# A nanobody against a PilZ domain-containing protein

The target is a PilZ domain-containing protein from an unclassified Acidobacteriota bacterium, and the sequence may cover just one domain.

Target sequence: MPEPNRRSSERRRVPRIKVDFPVTVNWGRKQYKWRAEEFSEYGILLVAPQKELVGQEISIQLTLEPPDTPLALQGMVVYSIAAGLGVRFKNVSPQQQAILTHYVQERGIGIAKPSSTKGKQPSA

Starting nanobody (VHH): QVQLQESGGGLVQAGDSLRLSCAASGRTVRSLTMGWFRQAPGKEREFVAGIIANSDNTHYADFVKGRFTISRDNVKNTVYLQMNSLKPEDTAVYYCAATEFRLFHSGEDFFDYWGQGTQVTVSS

Here is the predicted structure of the unmutated complex.
């Protein structure tokens, strides 16, 4: 028999993508405007210096493009690194989950990506 | 494209220490989020420890309770799992795993590259 396949990484991998879009974060009465750097159906990496948010619940407002698809999500800040804050989404509705899954899978499957300038090879 | 090779497993007595190594090729270990997982006979594979790409941020499963430490050696392009105060219940095949994303989750489906595993047996 074939050896135990612990997992084909392609068949069982949760998709993640590199991104660069604005997000608005609310925590209590404070509001922050940050950017996302990594995105998945289960979480987001925010470019943010606010280490005191680790362990806190935040709300996140963002718009996925294209097409413009606004989302209001809840998340728990799980950790911080020098680059930012790792956030796991919570209480995601079925409709929101479908939007997240579709957006990430469409961009993570290796189809020729619509280029942002960040994806270009060095022009200089 | 990333290849991982574990070593350092073996048979030890309860209370002993053991250091596992994971040599990486194809990418620098600094640029990868690295994890250790283990699988005992008849059980599901479980997260042990992780270290996030481009950072010193580490995560440990609750059962570790300070007994194990994950670390990097960027010169040797190797990740270690130092295991102290070993118990018979630590008996398992230990796997090294990696992903390029800094957005961390301890689930095995969030890791894209896997080693073949190394057996650790702790006798009472």
């Amino acid at each position: 028999m074939p050896e135990p396949n612990r997992r084909s990484s392609e068949r069982r991998r949760v998709p993640r993508i590199k991104v660069d879009f604005p997000v608005t974060v609310n925590w209590g009465r404070k509001q922050y405007k940050w950017r996302a750097e990594e995105f998945s159906e289960y979480g987001i990496l925010l470019v943010a210096p606010q280490k005191e948010l680790v362990g806190q619940e935040i709300s996140i407002q963002l718009t996925l493009e294209p097409p413009d698809t606004p989302l209001a999500l809840q998340g728990m800040v799980v950790y911080s690194i020098a680059a930012g804050l790792g956030v796991r989404f919570k209480n995601v509705s079925p409709q929101q989950q479908a939007i997240l899954t579709h957006y990430v899978q469409e961009r993570g499957i290796g189809i020729a990506k619509p280029s942002s300038t960040k994806g270009k090879q060095p022009s200089a | 494209q990333v290849q991982l090779q574990e070593s350092g497993g073996g048979l030890v007595q309860a209370g002993d220490s053991l250091r596992l190594s994971c040599a990486a090729s194809g990418r620098t270990v600094r640029s990868l989020t690295m994890g250790w997982f283990r699988q005992a006979p008849g059980k599901e594979r479980e997260f042990v420890a992780g270290i996030i790409a481009n950072s010193d941020n580490t995560h440990y499963a609750d059962f570790v309770k300070g007994r194990f430490t994950i670390s990097r050696d960027n010169v040797k392009n190797t990740v270690y799992l130092q295991m102290n105060s070993l118990k018979p219940e630590d008996t398992a095949v230990y796997y090294c795993a990696a992903t390029e994303f800094r957005l961390f989750h301890s689930g095995e489906d969030f890791f894209d590259y896997w080693g073949q595993g190394t057996q650790v047996t702790v006798s009472s």

All structures and binding outcomes here come from prediction rather than experiment. Residues are numbered sequentially along each chain, not by an antibody scheme.

The starting design binds mainly through CDR3. Its R102 forms salt bridges with the target's E37 and E38, L103 nestles against target F39, G43, I44 and L45, and F104 rests on target Y79. The backbone of this stretch hydrogen-bonds to the target's strands at E38 and Y79.

To one side, the binder's F101, D109, F110 and D112 meet the target's arginine-rich N-terminal region. To the other, CDR2 residues I52, S55, N57 and H59 cover target Y79 and I81. Each trial makes its swaps in the working design, the best so far, and is compared with it.

## The CDR3 core and CDR2

Trial 1 swaps in L103I and E108I, and predicted binding is much weaker. No reliable pose emerges. Isoleucine branches closer to the backbone than leucine and may fit poorly against target I44 and L45. Binder E108 only grazed target R7, but its swap cannot be ruled out as a cause.

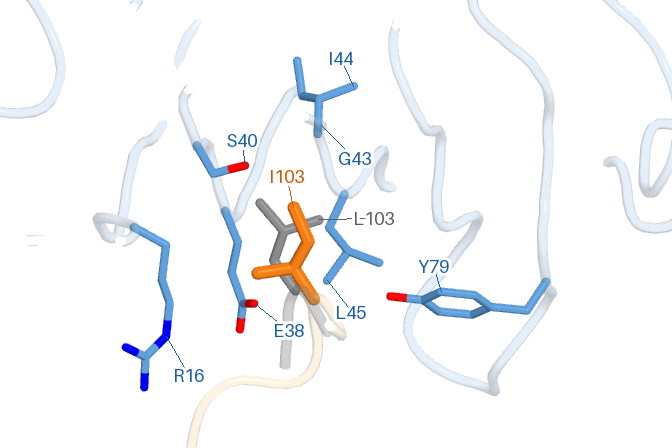
L103I near target E38, G43, I44 and L45, with the old side chain gray, the new one orange and target residues blue. Throughout, dashed lines are the polar contacts of just the one model drawn; only those that persist from model to model count as bonds in the text.

With S55K and H105Y in trial 2, the modelled interaction gets far weaker. K55 still touches target I81. H105 hardly reached target R88, whereas Y105 lies against Y42 and hydrogen-bonds to S40 and the G43 backbone. The pose shifts, and these added contacts do not explain the loss.

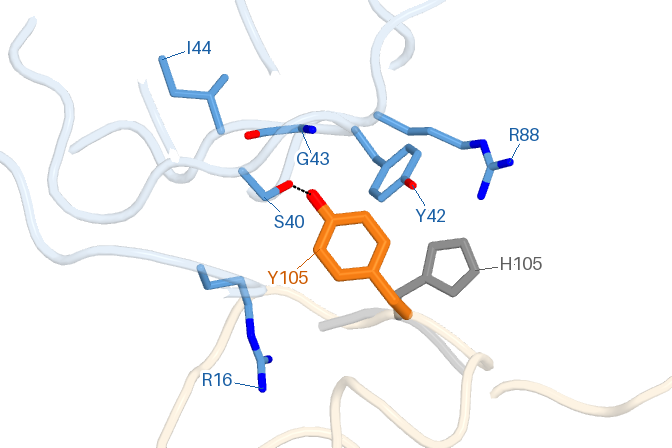
H105Y beside target S40, Y42, G43 and R88.

Trial 3, T99R with D112A, is predicted to be very harmful and yields no dependable pose. Alanine cannot make D112's salt bridges to target R13 and R16, and R99 adds positive charge where threonine brushed R16. Either could disfavor this basic patch.

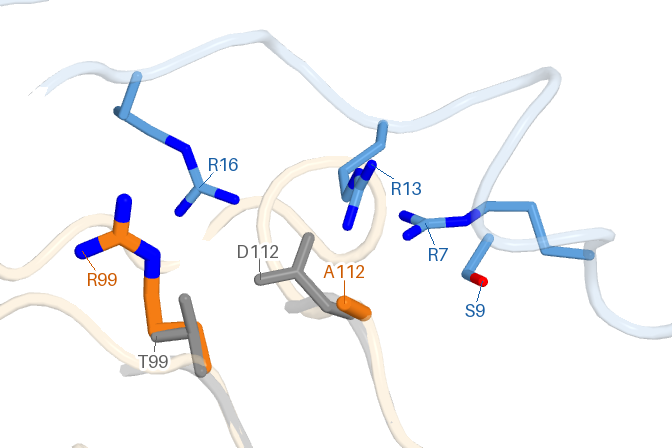
D112A and T99R, laid onto the earlier pose, near target R7, R13 and R16.

R102Y and D109Y make trial 4 far inferior by the score. The complex cannot be placed with confidence. Neutral tyrosines cannot replace the salt bridges from R102 to target E37 and E38, or from D109 to target R7, which may account for the drop.

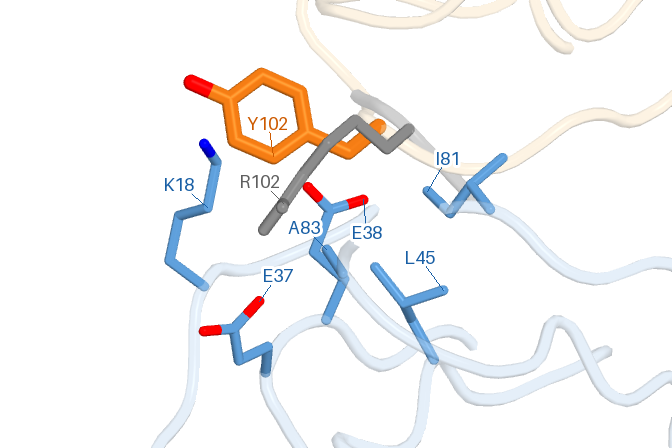
R102Y, laid onto the earlier pose, near target E37, E38, L45 and I81.

Trial 5 pairs I52S with R102K, and predicted binding is much weaker. Little S52 scarcely reaches target Y79 and I81, which isoleucine covered. K102 keeps the salt bridge to target E37 and adds contact with A83, but loses the E38 bridge and the backbone bond to Y79. The binder shifts, and its N57 leaves I81. Lost hydrophobic cover is one plausible cause.

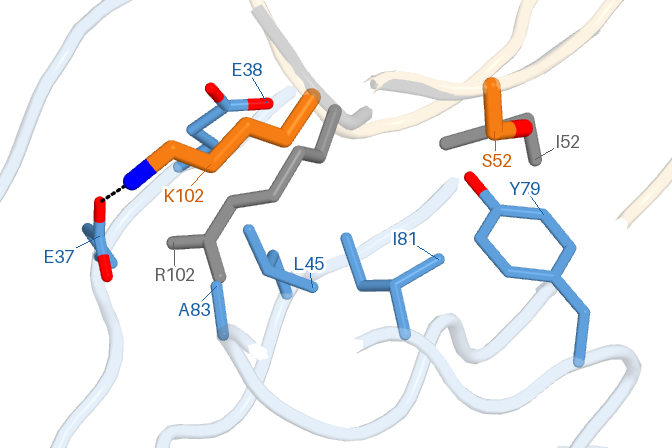
R102K and I52S near target E37, E38, Y79 and I81, with the old binder laid onto the new pose.

## The CDR3 flank and the strand face

In trial 6, S55T and D109Y weaken the modelled interaction. T55 stays on target I81. Y109 leans on target P15, giving up the R7 salt bridge and a backbone bond to V14. In the shifted pose, binder I52 and N57 both leave I81, so contacts suffer at both ends of the site.

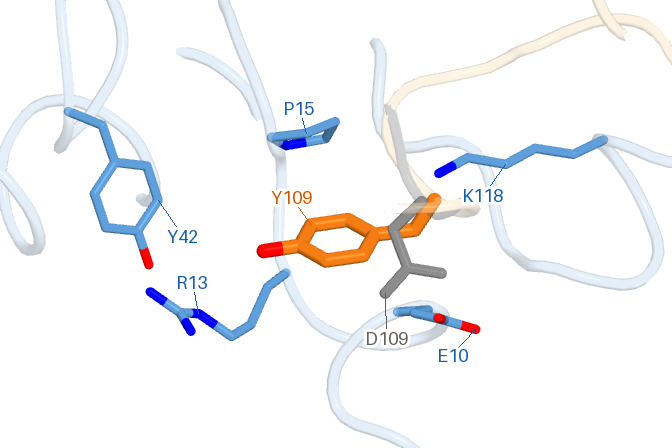
D109Y near target R13, P15 and Y42, with the old binder laid onto the new pose.

Trial 7 introduces L103K and D109E, which together are predicted to be very harmful. There is no trustworthy pose to inspect. D109E preserves charge, while L103K puts a charge where leucine met target F39, I44 and L45, making lysine the likelier culprit.

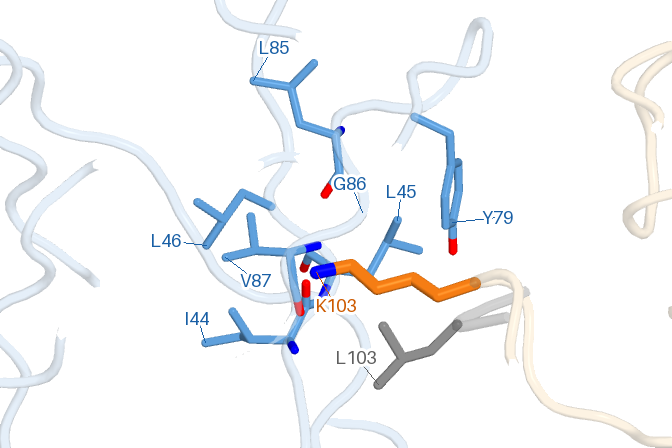
L103K, laid onto the earlier pose, near target I44, L45, Y79 and V87.

Trial 8 combines E108D with F110I, and predicted binding is stronger. D108, like the glutamate, only skims target R7. I110 keeps the backbone bond to target R16 and the contact with Y42, but no longer packs against V14 or R16. The pose moves, binder D109 loses its backbone bond to V14, and binder R102 nears the like-charged target K18. The contacts offer no clear reason for the gain. Both swaps enter the working design.

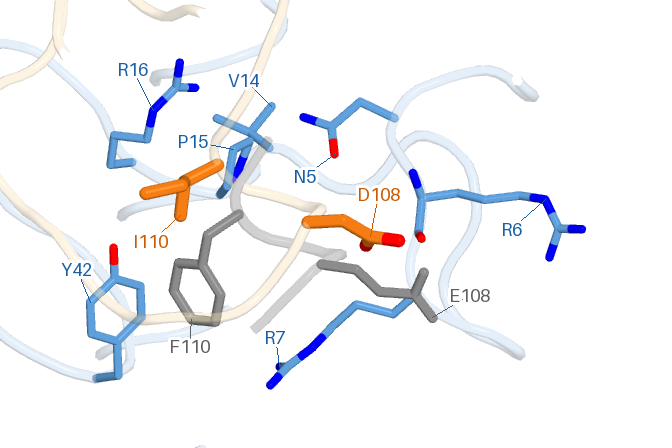
F110I and E108D near target R7, V14, R16 and Y42.

N57V with R102K, trial 9, is superior by the score. V57 trades a hydrogen bond to the target's S80 backbone for packing against Y79 as well as I81, a surface that suits a nonpolar side chain. In the adjusted pose, K102 bridges to target E37 but not E38, keeps both backbone bonds and reaches A83. Lysine is evidently tolerated here, which points toward I52S as the trouble in trial 5, although the backgrounds differ. Both swaps are carried forward.

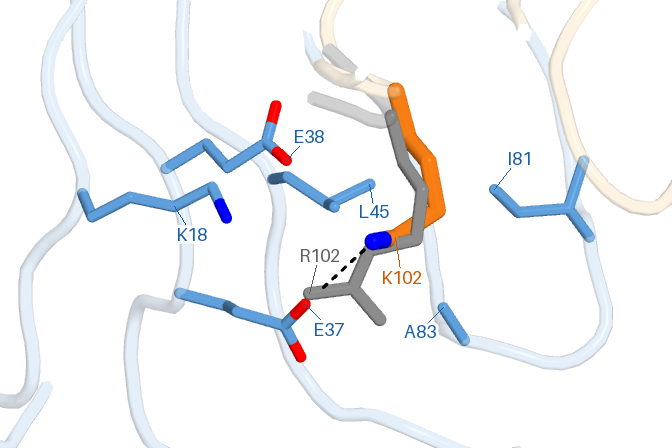
R102K among target K18, E37, E38, L45 and A83.

The modelled interaction gets much weaker in trial 10, with L103W and D108N. W103 adds contacts with target R16 and Y42 and hydrogen bonds to the I44 and V87 backbones, while N108 just brushes target V14. However, the binder moves: its F104 stops packing on Y79, and its D112 loses the R16 salt bridge. The bulky ring may fit only by displacing its neighbors.

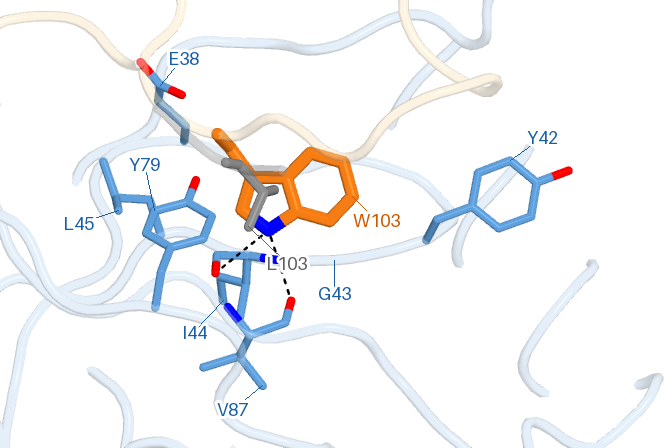
L103W against target E38, Y42, I44, L45 and V87.

Trial 11 makes F104E and D109V, and predicted binding is far weaker, with no convincing pose. D109 was by now only grazing target P15. F104 lay against target Y79, so replacing its ring with a carboxylate seems the more costly change.

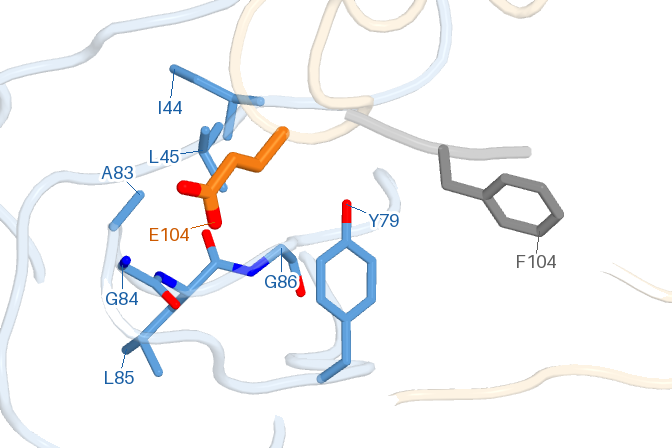
F104E, laid onto the earlier pose, near target I44, L45 and Y79.

## Around the target's R16 and C-terminal tail

Trial 12, D109E with I110F, is predicted to be helpful. E109 reaches target S116 in place of a glancing contact with P15. The restored F110 keeps the backbone bond to target R16 and spreads beyond Y42 to P15, R16 and P122. As the pose shifts, binder L103 and H105 also gain contact with R16, though D112 loses its salt bridge there.

Broader packing around R16 may explain the gain. Since phenylalanine left in one improvement and returns in another, its value probably depends on the surrounding residues. Both swaps join the working design.

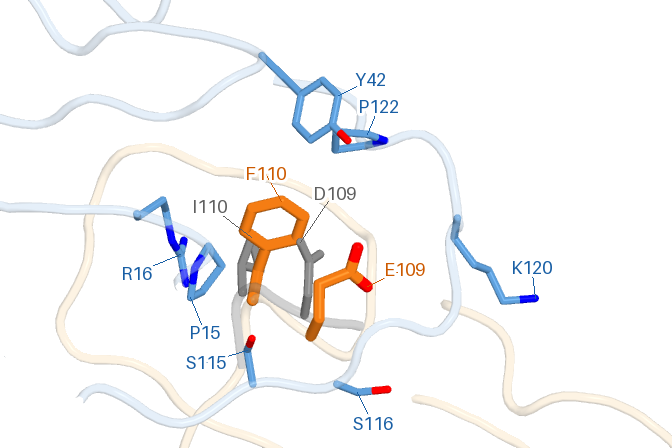
I110F and D109E near target P15, R16, Y42, S116 and P122.

F101W and E109I leave trial 13 far inferior by the score. W101 retains phenylalanine's contacts with target R16, I17, K18 and E38 and adds P114. I109 loses target S116 and finds no stable partner. In the new pose, binder T99 loses a hydrogen bond to R16 and H105 stops packing on it, suggesting that the added contact is a poor trade.

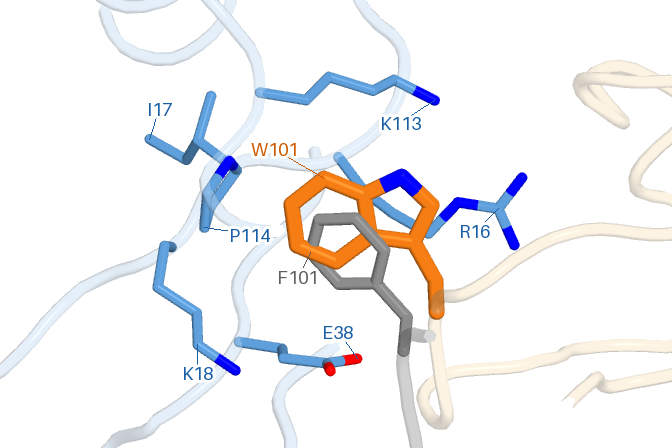
F101W beside target R16, I17, K18, E38 and P114.

For trial 14, T99M and S106L, predicted binding is much weaker. Methionine cannot replace threonine's hydrogen bond to target R16 and scarcely touches it. L106 loses serine's faint contact with target P122 and S123. The binder shifts, gaining salt bridges to target R11, but its L103 leaves R16 and its V57 leaves Y79. Loosening around R16 may again matter.

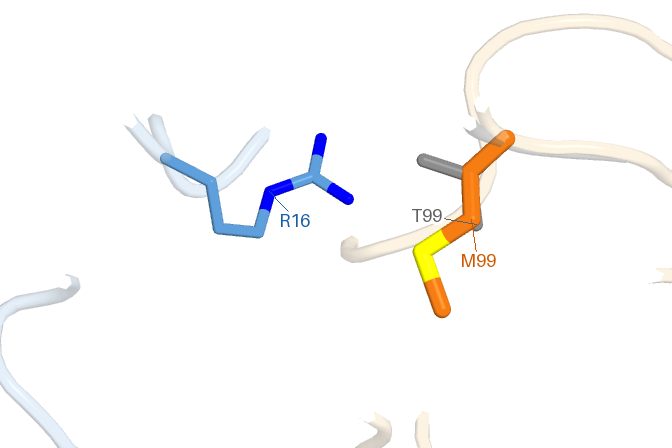
T99M beside target R16, with the old binder laid onto the new pose.

Trial 15 brings E100R and E109D, and the modelled interaction gets far weaker. E100 lightly touched target K18 and E38, whereas R100 has no lasting contact. D109 exchanges target S116 for a salt bridge to R88. The accompanying shift pulls binder H105 off target R16, S40 and Y42, which may outweigh the new bridge.

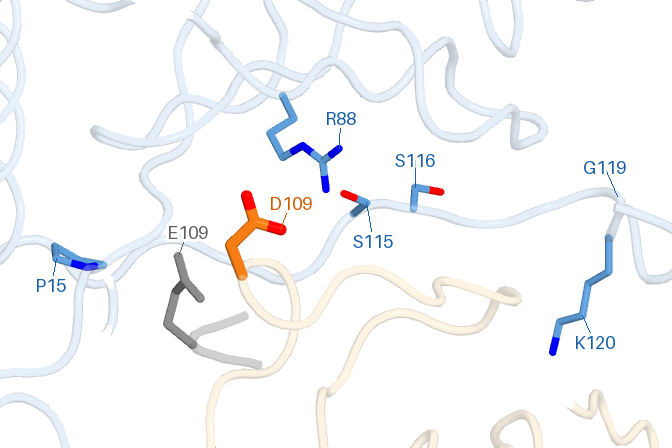
E109D near target P15, R88 and S116.

H105G plus S106P, trial 16, is predicted to be very harmful. Glycine gives up histidine's hydrogen bond to target S40 and its packing against R16, Y42 and P122. P106 makes no steady contact. Both swaps also change backbone flexibility and may reshape CDR3. In the altered pose, binder F110 slides from target P15 to V14, and K102 lacks a salt bridge to E38 that the working design makes.

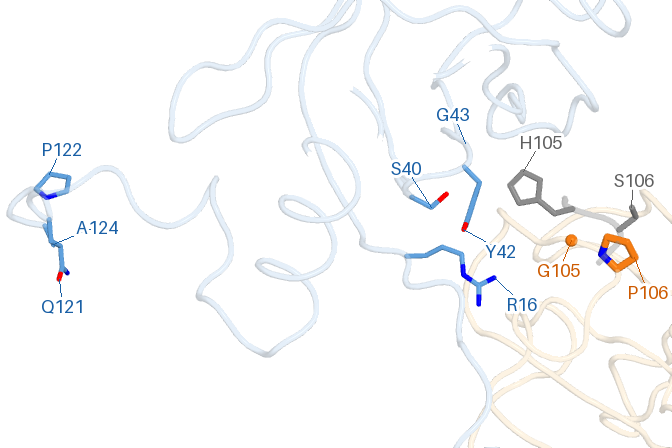
H105G and S106P near target R16, S40, Y42 and P122.

Trial 17 makes I52Y and F110W, and predicted binding is much weaker. Y52 still covers target Y79 and I81. W110 keeps target R16 and Y42 but exchanges P15 and P122 for V14 and S40. The pose changes, costing binder V57 its Y79 contact and T99 its R16 hydrogen bond. Either larger side chain could be crowding the fit.

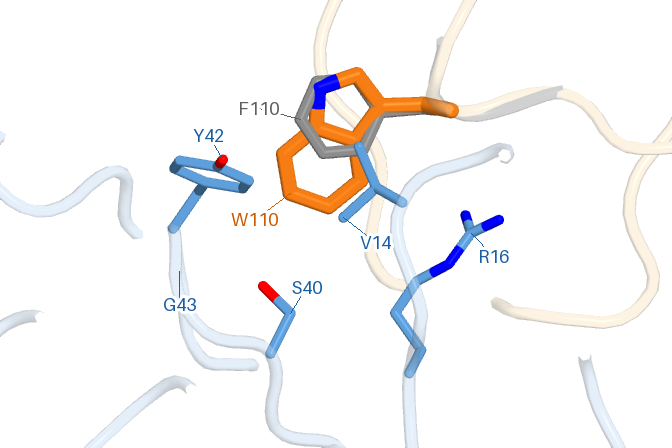
F110W near target V14, R16, S40 and Y42, with the old binder laid onto the new pose.

## The whole interface

The best design comes from trial 12. It carries N57V, R102K, E108D and D109E, with F110 as at the start. Its modelled interface is confident, and its predicted binding is much stronger than the starting design's.

Final sequence: QVQLQESGGGLVQAGDSLRLSCAASGRTVRSLTMGWFRQAPGKEREFVAGIIANSDVTHYADFVKGRFTISRDNVKNTVYLQMNSLKPEDTAVYYCAATEFKLFHSGDEFFDYWGQGTQVTVSS

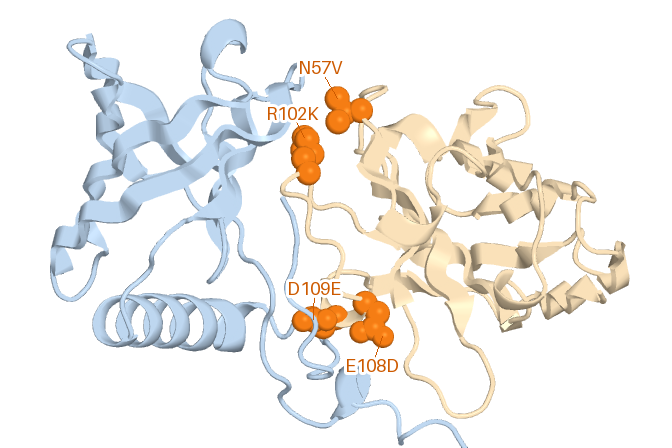
The final complex, with the target pale blue, the binder pale orange and side chains that differ from the start as orange spheres.

The swaps were all made in pairs, so preferences at single positions remain inferences. At the center, the predictions favor a CDR3 whose backbone bonds to target E38 and Y79. Binder position 102 suits a positive side chain facing target E37 and E38, even with K18 nearby. Position 103 suits leucine against target I44 and L45, and 104 an aromatic ring on Y79. In CDR2, medium-sized nonpolar residues at 52 and 57 cover target Y79 and I81.

Around target R16 and Y42, the predictions favor the binder's hydrogen-bonding T99 and H105, with phenylalanines at 101 and 110, although isoleucine can serve at 110. Acidic residues remain at 108 and 109, with glutamate at 109 reaching the target's tail.

The changes to avoid are those that accompany weaker predicted binding: charge at 103 or 104, loss of charge at 102, serine or tyrosine at 52, and tryptophan at 101, 103 or 110. In these models, extra contacts are seldom worth a shift that loosens the hold on target R16 or Y79.